# Fitting an antibody Fv to a bacterial nucleotidyltransferase domain

The starting design is an antibody Fv set against a nucleotidyltransferase domain-containing protein from an Anaerolineales bacterium. All structures and binding changes here are a model's predictions, not experimental observations.

Target sequence: MVAQPILDNIQRYIHALEQHGLSVSQVALFGSYASGQTNEWSDIDLIVISPSFDGSVSIEDVNLLWHTTLEVDNRIEPIACGQKQWQEDMVTPLLNVARREGIVIKPVAEPA

Starting design: VH: QVQLVQSGGGLVKPGGSLRLSCAASGFTLSGLHMSWIRQAPGKGLEWVSDIYSSGSYTEYADFVKGRLTISRDNVKNSMYLHMNSLRVEDTAVYYCARLSHSRPVWGQGTLVTVSA VL: EIVMTQSPGTLSLSPGETATLSCRASQMIDPSSVAWYQQRRGQAPRLLIYGVDIRYTDTPDRFRGSGSGTDFILTISRLEPEDFAVYYCQYLGLQPTTFGQGTKLEIK

This is the structural model for those sequences.
């Protein structure tokens, strides 16, 4: 069970990324916060899934991922993943772990 | 206050077996990406094995495949490296680590010496 | 597998100089997957830089990381005696973790 304050911070992180121009399809939360056995030393492990990461990942977008953690919650550990890779790569162990044991969180749309 | 405490090393003859232990304190191992890394005397850091999440996925470096097994006991909050068919070239300090970009935790290291 | 190749193997410099340590990945990688560790003789590795250019807690500002694509750099300005150690780059991302073979920074 993921605590609501953690979910709120993840949504704030997604929103901040989108405000800076990164399209976020979804994130996959894995690790300690997905299992619910956490303390203040636990990282918020996220796979950030975006069509912007298909093919290659721009240095601007990667820097945005990490610098945005400093704005929102510095426990967040983002890993970039293309939308195509998320759907098709069945051999990378971390992706398989995230799909089977993680929690997929989709952006909450906010009315303008 | 957050630490990994290692034990179980020692001297063993080629072909022998050892179990290295790594106990976490101040954080929970369950659900984490945990690793074993080794360093032979005078050499660099060398990745040995990973265990992901609940233990569903494990990976091993080619030079240890079939001889070493990583495992995790969530009740004891501990990780193990089961070492079999040891060779002289396995002589190294073995570190357990929770890998994290911004907040890694490393154990103190355990020396394994394989000598005829 | 991502192979990280460091150069030079050994770098001999004097205190006060600037060190430039290189790390090359075997394929293009996410630059945020790159970290740098310092290891002084007889000690466990210590994190210096993560996310390619973010200094870890208590890392002096003379340590700077940079790079993209396959080429990553650790720059150490105004070398202090305690900076003479071995440095490892690390890949930590979607693929299994790997380390470079190390660069020994030694006093000239």

Numbering runs sequentially along each chain. Antibody residues are marked heavy or light, and all others are the target's.

Heavy CDR-H3 sits centrally, hydrogen bonding to the target's Asp43 and Glu77 and lying against Trp41 and Trp66. Heavy CDR-H2 covers the helical patch around Pro93 and Val97. The light chain meets the helix bearing Ile59, Val62 and Trp66, and reaches Ile79 on a strand. Each variant is built on the incumbent, the best design so far.

## Variant 1

Against the target, heavy Ser102Gly is predicted to perform far worse than the starting design. This CDR-H3 serine hydrogen bonds to Glu77 through both side chain and backbone. With glycine, no reliable pose emerges. Losing the side chain and loosening the loop may both contribute.

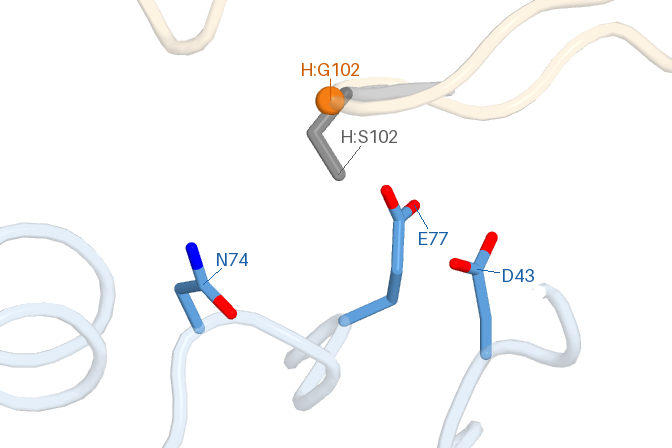
Heavy Ser102Gly near the target's Asp43, Asn74 and Glu77, with the old side chain gray, the new orange and target residues blue. Each close-up shows one of several predicted models, with close polar atoms joined by dashes; a bond that most other predictions lack is treated as absent in the text.

## Variant 2

When heavy Ser30Asp + light Pro31Ala + light Asp53Ser is introduced, the modelled complex is much tighter. Light Ser53 in CDR-L2 hydrogen bonds to Asn63, where aspartate only grazed His67. The CDR1 changes give up contacts: heavy 30 loses its bond to Gln37, and light 31 its packing on Ile59 and Val62. Meanwhile heavy Phe27 and heavy Leu32 settle onto Trp41. Better burial of that indole may help, though no single change can be credited. This becomes the incumbent.

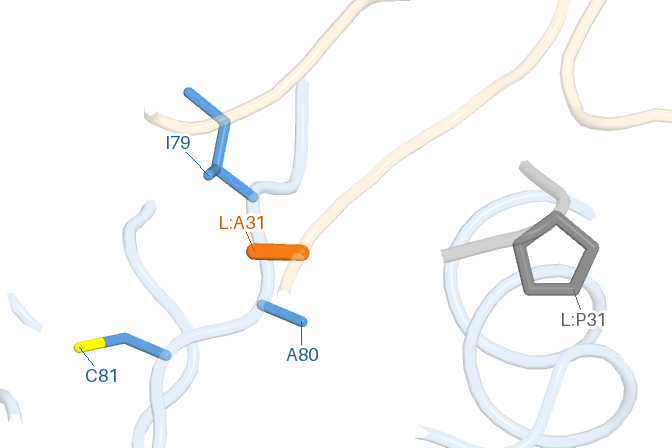
Light Pro31Ala near the target's Ile79, Ala80 and Cys81, with the old binder overlaid on the new pose.

## Variant 3

Heavy His101Arg + heavy Ser102Arg + light Asp30Asn is worth a look, because it greatly impairs predicted binding. In CDR-H3, heavy Arg101 extends to Pro78 and Ile79, and heavy Arg102 reaches Trp66, Thr69 and Asn74. Light Asn30 in CDR-L1 bonds to the Ala80 backbone. However, the pose shifts, and heavy Leu32 and heavy Arg98 stop packing on Trp41. The new contacts may come at the expense of the overall fit, and the incumbent stays.

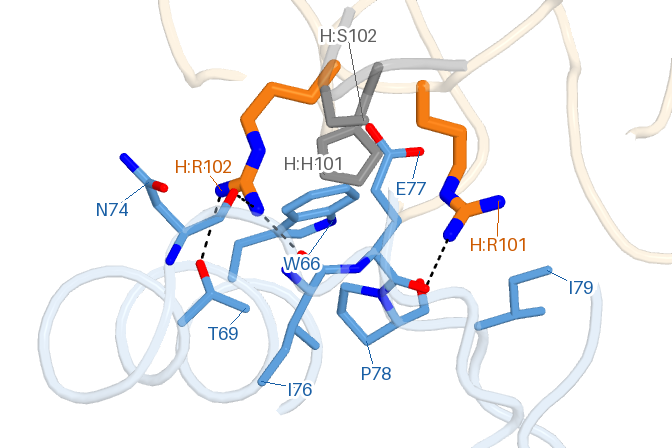
Heavy His101Arg + heavy Ser102Arg near the target's Trp66, Asn74 and Glu77, with the old binder overlaid on the new pose.

## Variant 4

The heavy Asp30Leu + heavy Ser53Tyr + light Tyr50Trp variant is predicted to perform far worse than the incumbent. Heavy Asp30 lay loosely by Gln37 and Asn39, heavy Ser53 in CDR-H2 rested on Gly31, and framework light Tyr50 on Trp66. The variant cannot be placed with confidence. Crowding by the larger rings is plausible but unconfirmed.

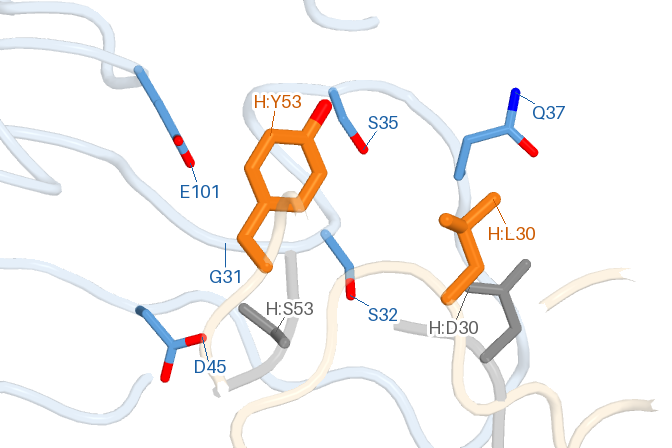
Heavy Ser53Tyr + heavy Asp30Leu near the target's Gly31, Ser32, Gln37 and Glu101.

## Variant 5

When heavy His101Arg is introduced alone, the computed complex is much weaker. Histidine packs on Trp66 and bonds to Glu77 through side chain and backbone. Arginine keeps the packing and backbone bond and reaches Ile79, but its side chain bonds to the backbone of Glu77 and Pro78 instead. Light Ser33 loses its bond to Trp66, and light Ile54 leaves Leu70. The site apparently prefers a compact ring, and this change could account for Variant 3.

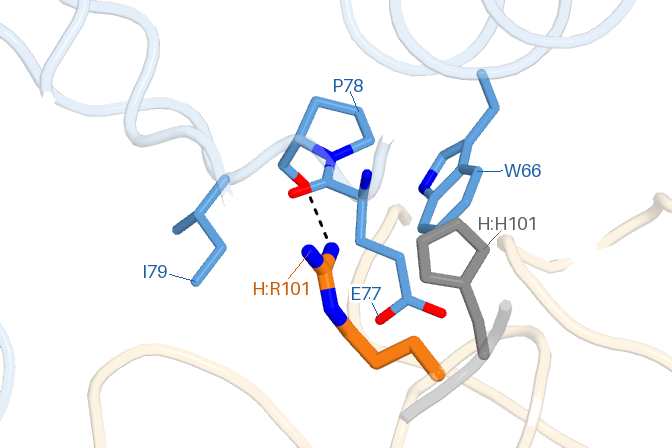
Heavy His101Arg near the target's Trp66, Glu77, Pro78 and Ile79, with the old binder overlaid on the new pose.

## Variant 6

Heavy Phe27Gln + heavy Tyr57Leu + light Gly51Tyr sharply impairs predicted binding. Heavy Gln27 in CDR-H1 only brushes Trp41, where phenylalanine packed. Heavy Leu57 in CDR-H2 still covers Pro93 and Val97, while light Tyr51 in CDR-L2 adds bulk against Val62 and Trp66. The pose moves, taking heavy Leu32 off Trp41 and heavy His101 off Trp66. Disturbed packing around both tryptophans may explain the loss.

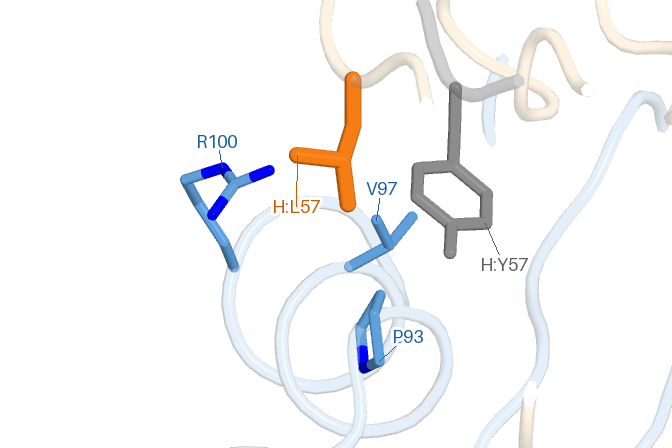
Heavy Tyr57Leu near the target's Pro93, Val97 and Arg100.

## Variant 7

Against the target, light Gly93Ser is predicted to perform better than the incumbent, and replaces it. This CDR-L3 position makes only glancing contact with Ile79 before and after. The gains lie in CDR-L1: light Met28 forms a backbone-to-backbone bond with Val57, and light Ser32 engages Trp66 and Ile79, although light Ser33 loses its bond to Trp66. Serine, less flexible than glycine, may help by steadying the neighbouring loops.

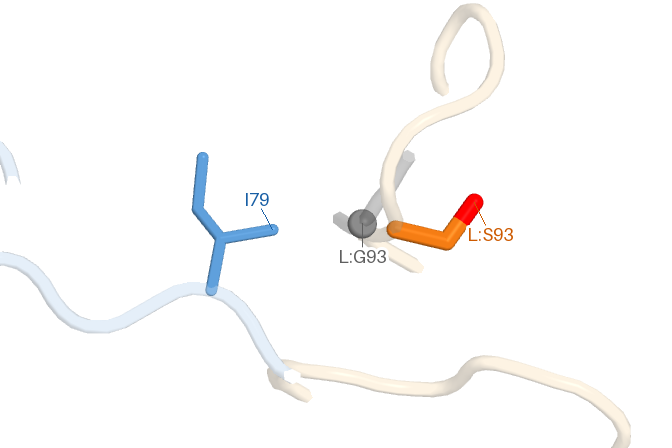
Light Gly93Ser beside the target's Ile79.

## Variant 8

When heavy Thr28Ser + heavy Tyr57Trp + light Val52Thr is introduced, the modelled complex is much weaker. Heavy 28 keeps its backbone bond to Asn39, but heavy Trp57 finds no stable contact where tyrosine covered Pro93 and Val97. The more polar light Thr52 in CDR-L2 keeps Ile59 and loses Val62. Light Met28 and light Ser32 also lose hydrogen bonds. Poorer cover of two hydrophobic patches is a likely cost.

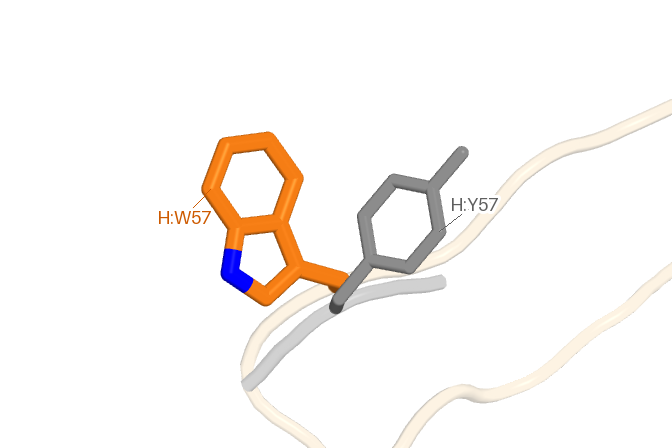
Heavy Tyr57Trp, with the old binder overlaid on the new pose and no target residue close enough to draw.

## Variant 9

Heavy Ser102Arg + light Asp30Asn + light Ala31Leu is worth a look, because it improves predicted binding. Heavy Arg102 turns serine's hydrogen bond with Asp43 into a salt bridge, bonds to the Ser42 backbone and lies along Asn74 and Arg75. In CDR-L1, light Asn30 bonds to Gln85 and light Leu31 packs on Val62, where their predecessors made little contact. Two of these changes appeared in Variant 3, so a losing combination need not condemn every member. All three are carried forward in the new incumbent.

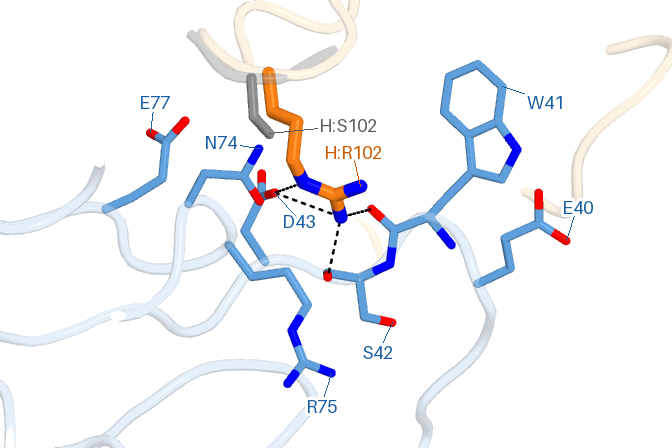
Heavy Ser102Arg near the target's Ser42, Asp43, Asn74 and Arg75.

## Variant 10

The heavy Glu59Phe + light Ile54Asn + light Leu94Phe variant is predicted to fall far below the incumbent. Heavy Phe59 in CDR-H2 gains packing on Pro93 as heavy Tyr57 loses it. Polar light Asn54 in CDR-L2 gives up isoleucine's packing on Trp66 and Leu70. Light Phe94 in CDR-L3 keeps the target's Ile79 and Leu94 but trades Cys81 and Leu95 for Phe30. The added rings apparently cannot offset the lost aliphatic contacts.

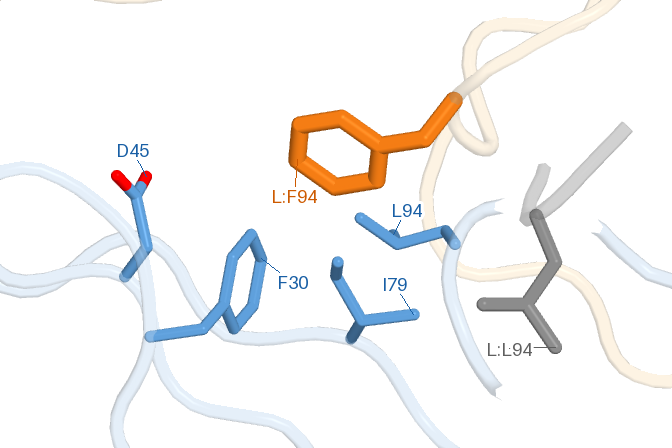
Light Leu94Phe near the target's Phe30, Ile79 and Leu94, with the old binder overlaid on the new pose.

## Variant 11

With heavy Thr28Tyr + heavy Tyr57His + light Ser53Leu, the computed complex is much weaker. Heavy Tyr28 gains packing on Gln37 and Asn39, and light Leu53 on Ile59 and Asn63. The smaller heavy His57 keeps Val97 but loses Pro93, and light Met28 releases Val57 and Ile59. Three replacements of heavy Tyr57 have now fared badly, suggesting that tyrosine suits this patch, though each came with other changes.

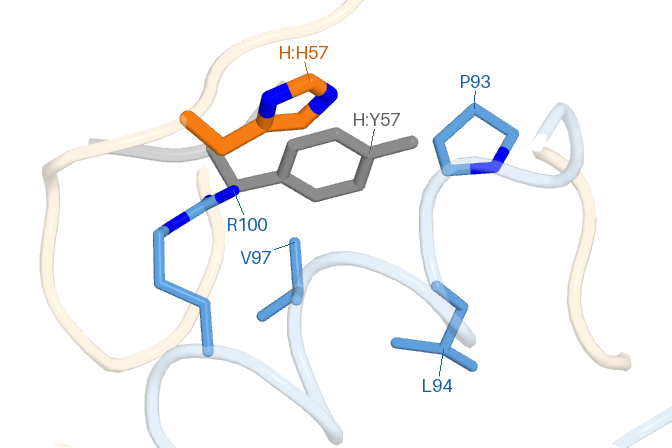
Heavy Tyr57His near the target's Pro93, Leu94, Val97 and Arg100.

## Variant 12

Light Ile29Ser + light Ser33Ile + light Ile54Tyr impairs predicted binding. In CDR-L1, light 29 stays marginal near Gly55, and light 33 packs on Trp66 as before. Light Tyr54 keeps Trp66 and Leu70 and adds a bond to His67. However, light Met28 leaves Ile59 and light Ser32 trades its bond to the Ala80 backbone for one to Pro78, so a subtly rearranged CDR-L1 may outweigh that gain.

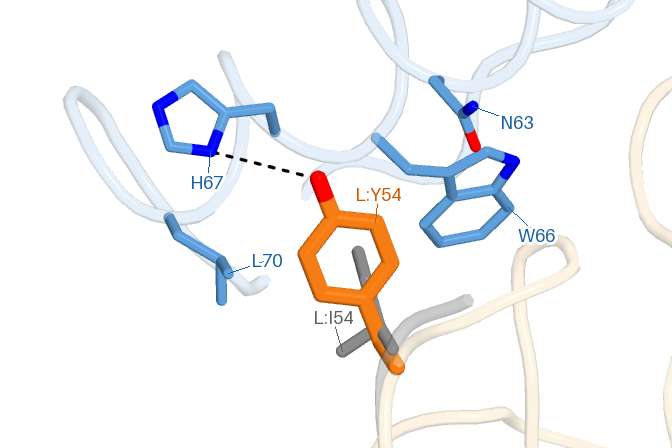
Light Ile54Tyr near the target's Trp66, His67 and Leu70.

## Variant 13

Against the target, heavy Arg103Gln is predicted to perform on par with the incumbent, which stays. Both side chains lie against Trp41, so positive charge seems unnecessary at this CDR-H3 position.

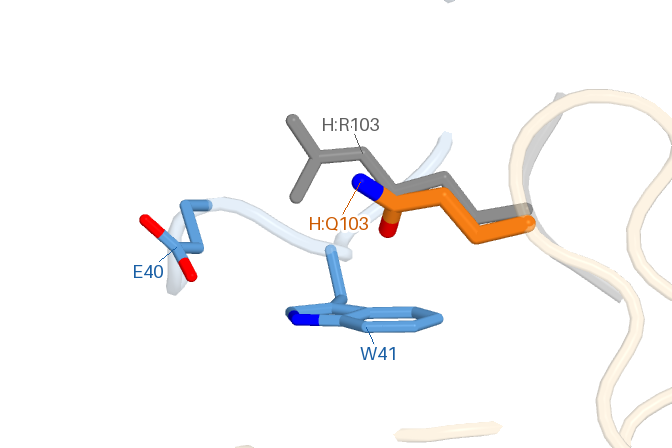
Heavy Arg103Gln beside the target's Glu40 and Trp41.

## Variant 14

When heavy Asp30Ser + light Leu31Pro + light Ser53Asp restores three starting residues, the modelled complex is weaker. Heavy 30 remains loosely placed near Gln37. Light Pro31 packs on Val57 as well as Val62, and light Asp53 bonds to Asn63 and His67, which serine only brushed. Yet light Met28 and light Ser32 lose their bonds to the Val57 and Ala80 backbones. Proline may constrain CDR-L1 unfavourably, though its effect is not isolated.

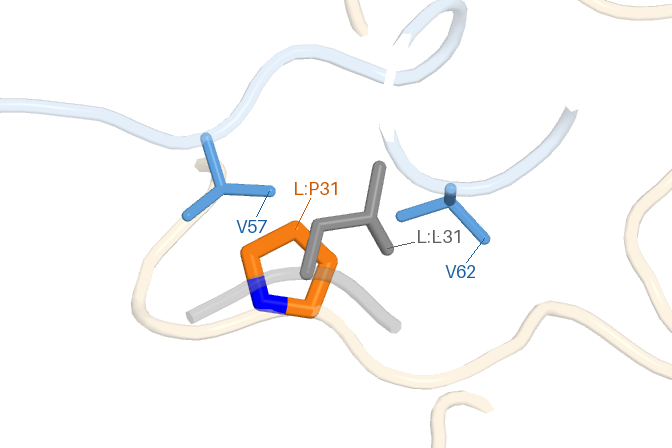
Light Leu31Pro beside the target's Val57 and Val62.

## Variant 15

Heavy Gly31Ala + heavy Ser100Pro + heavy Arg103Ala is worth a look, because it hardly moves predicted binding. Heavy 31 in CDR-H1 loses its backbone bond to Ser32, heavy Pro100 in CDR-H3 rests on Asp43 in place of serine's hydrogen bond, and heavy Ala103 lets go of Trp41. These contacts appear dispensable, unless proline's rigidity compensates for them. The incumbent is retained.

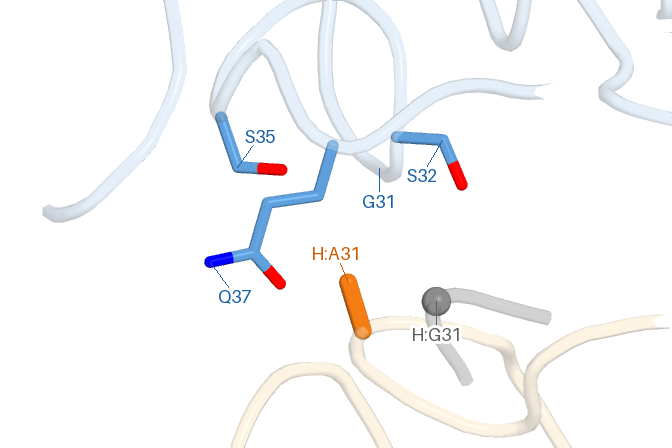
Heavy Gly31Ala near the target's Gly31, Ser32, Ser35 and Gln37.

## Variant 16

The light Ser32Leu + light Tyr50Phe + light Gly51Ser variant is predicted to perform far worse than the incumbent. Light Leu32 packs broadly between the Trp66 helix and the Ile79 strand, but loses serine's hydrogen bonds to Trp66 and Ala80. Light Phe50 stays on Trp66, and light Ser51 gains a bond to it. The pose shifts, pulling heavy Tyr52 off Leu94 and heavy Tyr57 off Pro93. Extra bulk here may lever the antibody out of position.

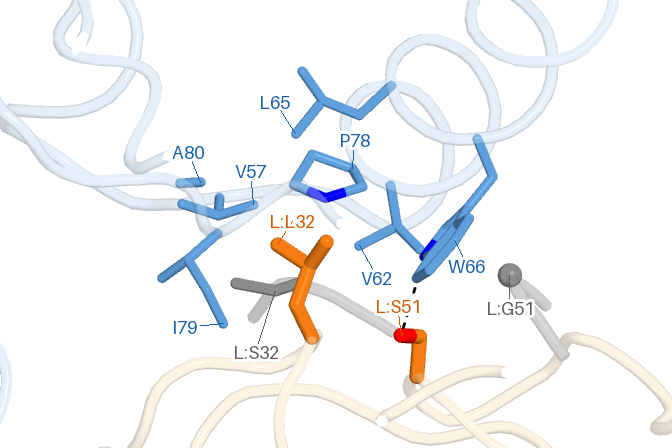
Light Ser32Leu + light Gly51Ser near the target's Val62, Trp66, Ile79 and Ala80.

## Variant 17

When heavy Arg102Phe + light Asn30Arg + light Leu94Val is introduced, the computed complex is about as tight as before. Heavy Phe102 gives up the Asp43 salt bridge but keeps Asn74 and Arg75 and adds Trp41. Light Arg30 packs on Gln85 instead of bonding to it. The shorter light Val94 keeps Ile79 and meets Thr92, losing its other hydrophobic partners. Gains and losses may cancel, and the incumbent stands.

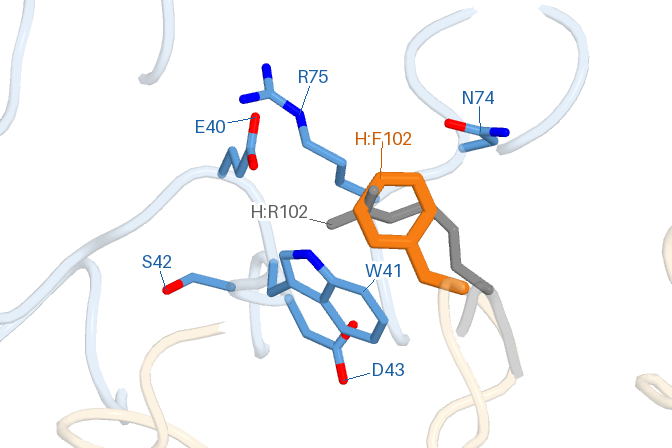
Heavy Arg102Phe near the target's Trp41, Asp43, Asn74 and Arg75.

## Variant 18

Heavy Arg102Lys leaves predicted binding essentially unchanged and is not adopted. Lysine turns away from Asp43, packs on Trp66 and Asn74, and bonds to Thr69, Asn74 and, through its backbone, Glu77. As with phenylalanine, other contacts apparently can stand in for the salt bridge.

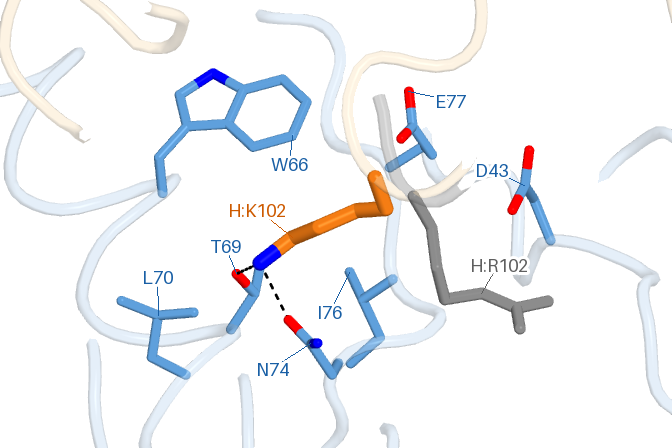
Heavy Arg102Lys near the target's Asp43, Trp66, Thr69, Asn74 and Glu77.

## The final design

Variant 9 is the best overall, with a confidently modelled interface and far better predicted binding than the start. It carries heavy Ser30Asp + heavy Ser102Arg + light Asp30Asn + light Pro31Leu + light Asp53Ser + light Gly93Ser.

Final design: VH: QVQLVQSGGGLVKPGGSLRLSCAASGFTLDGLHMSWIRQAPGKGLEWVSDIYSSGSYTEYADFVKGRLTISRDNVKNSMYLHMNSLRVEDTAVYYCARLSHRRPVWGQGTLVTVSA VL: EIVMTQSPGTLSLSPGETATLSCRASQMINLSSVAWYQQRRGQAPRLLIYGVSIRYTDTPDRFRGSGSGTDFILTISRLEPEDFAVYYCQYLSLQPTTFGQGTKLEIK

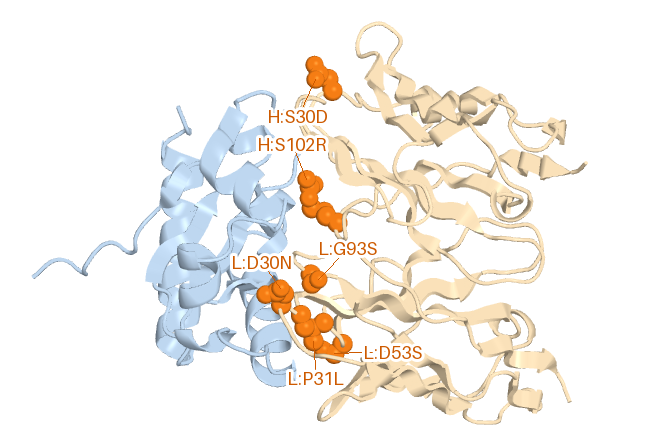
The final complex, with the target pale blue, the binder pale orange and side chains that differ from the start as orange spheres.

## What this target wants

The predictions favor nonpolar cover for the target's two tryptophans: heavy Phe27 and heavy Leu32 on Trp41, and heavy His101, light Tyr50 and light Ile54 on Trp66. They also favor keeping heavy Tyr57 over Pro93 and Val97, and an aliphatic light 94 against Ile79, although these assignments rest on combined changes.

At the acidic centre, histidine suits heavy 101 beside Glu77. Heavy 102 accepts arginine, lysine or phenylalanine, and heavy 103 is permissive. In the light chain, the predictions favor serine over glycine at light 93, a small polar light 32, and a CDR-L1 able to hydrogen bond to the Val57 and Ala80 backbones.

They argue against arginine at heavy 101, glycine at heavy 102 and, less certainly, added bulk at light 32 or light 51. Extra local contacts rarely pay when the rest of the interface must move to accommodate them.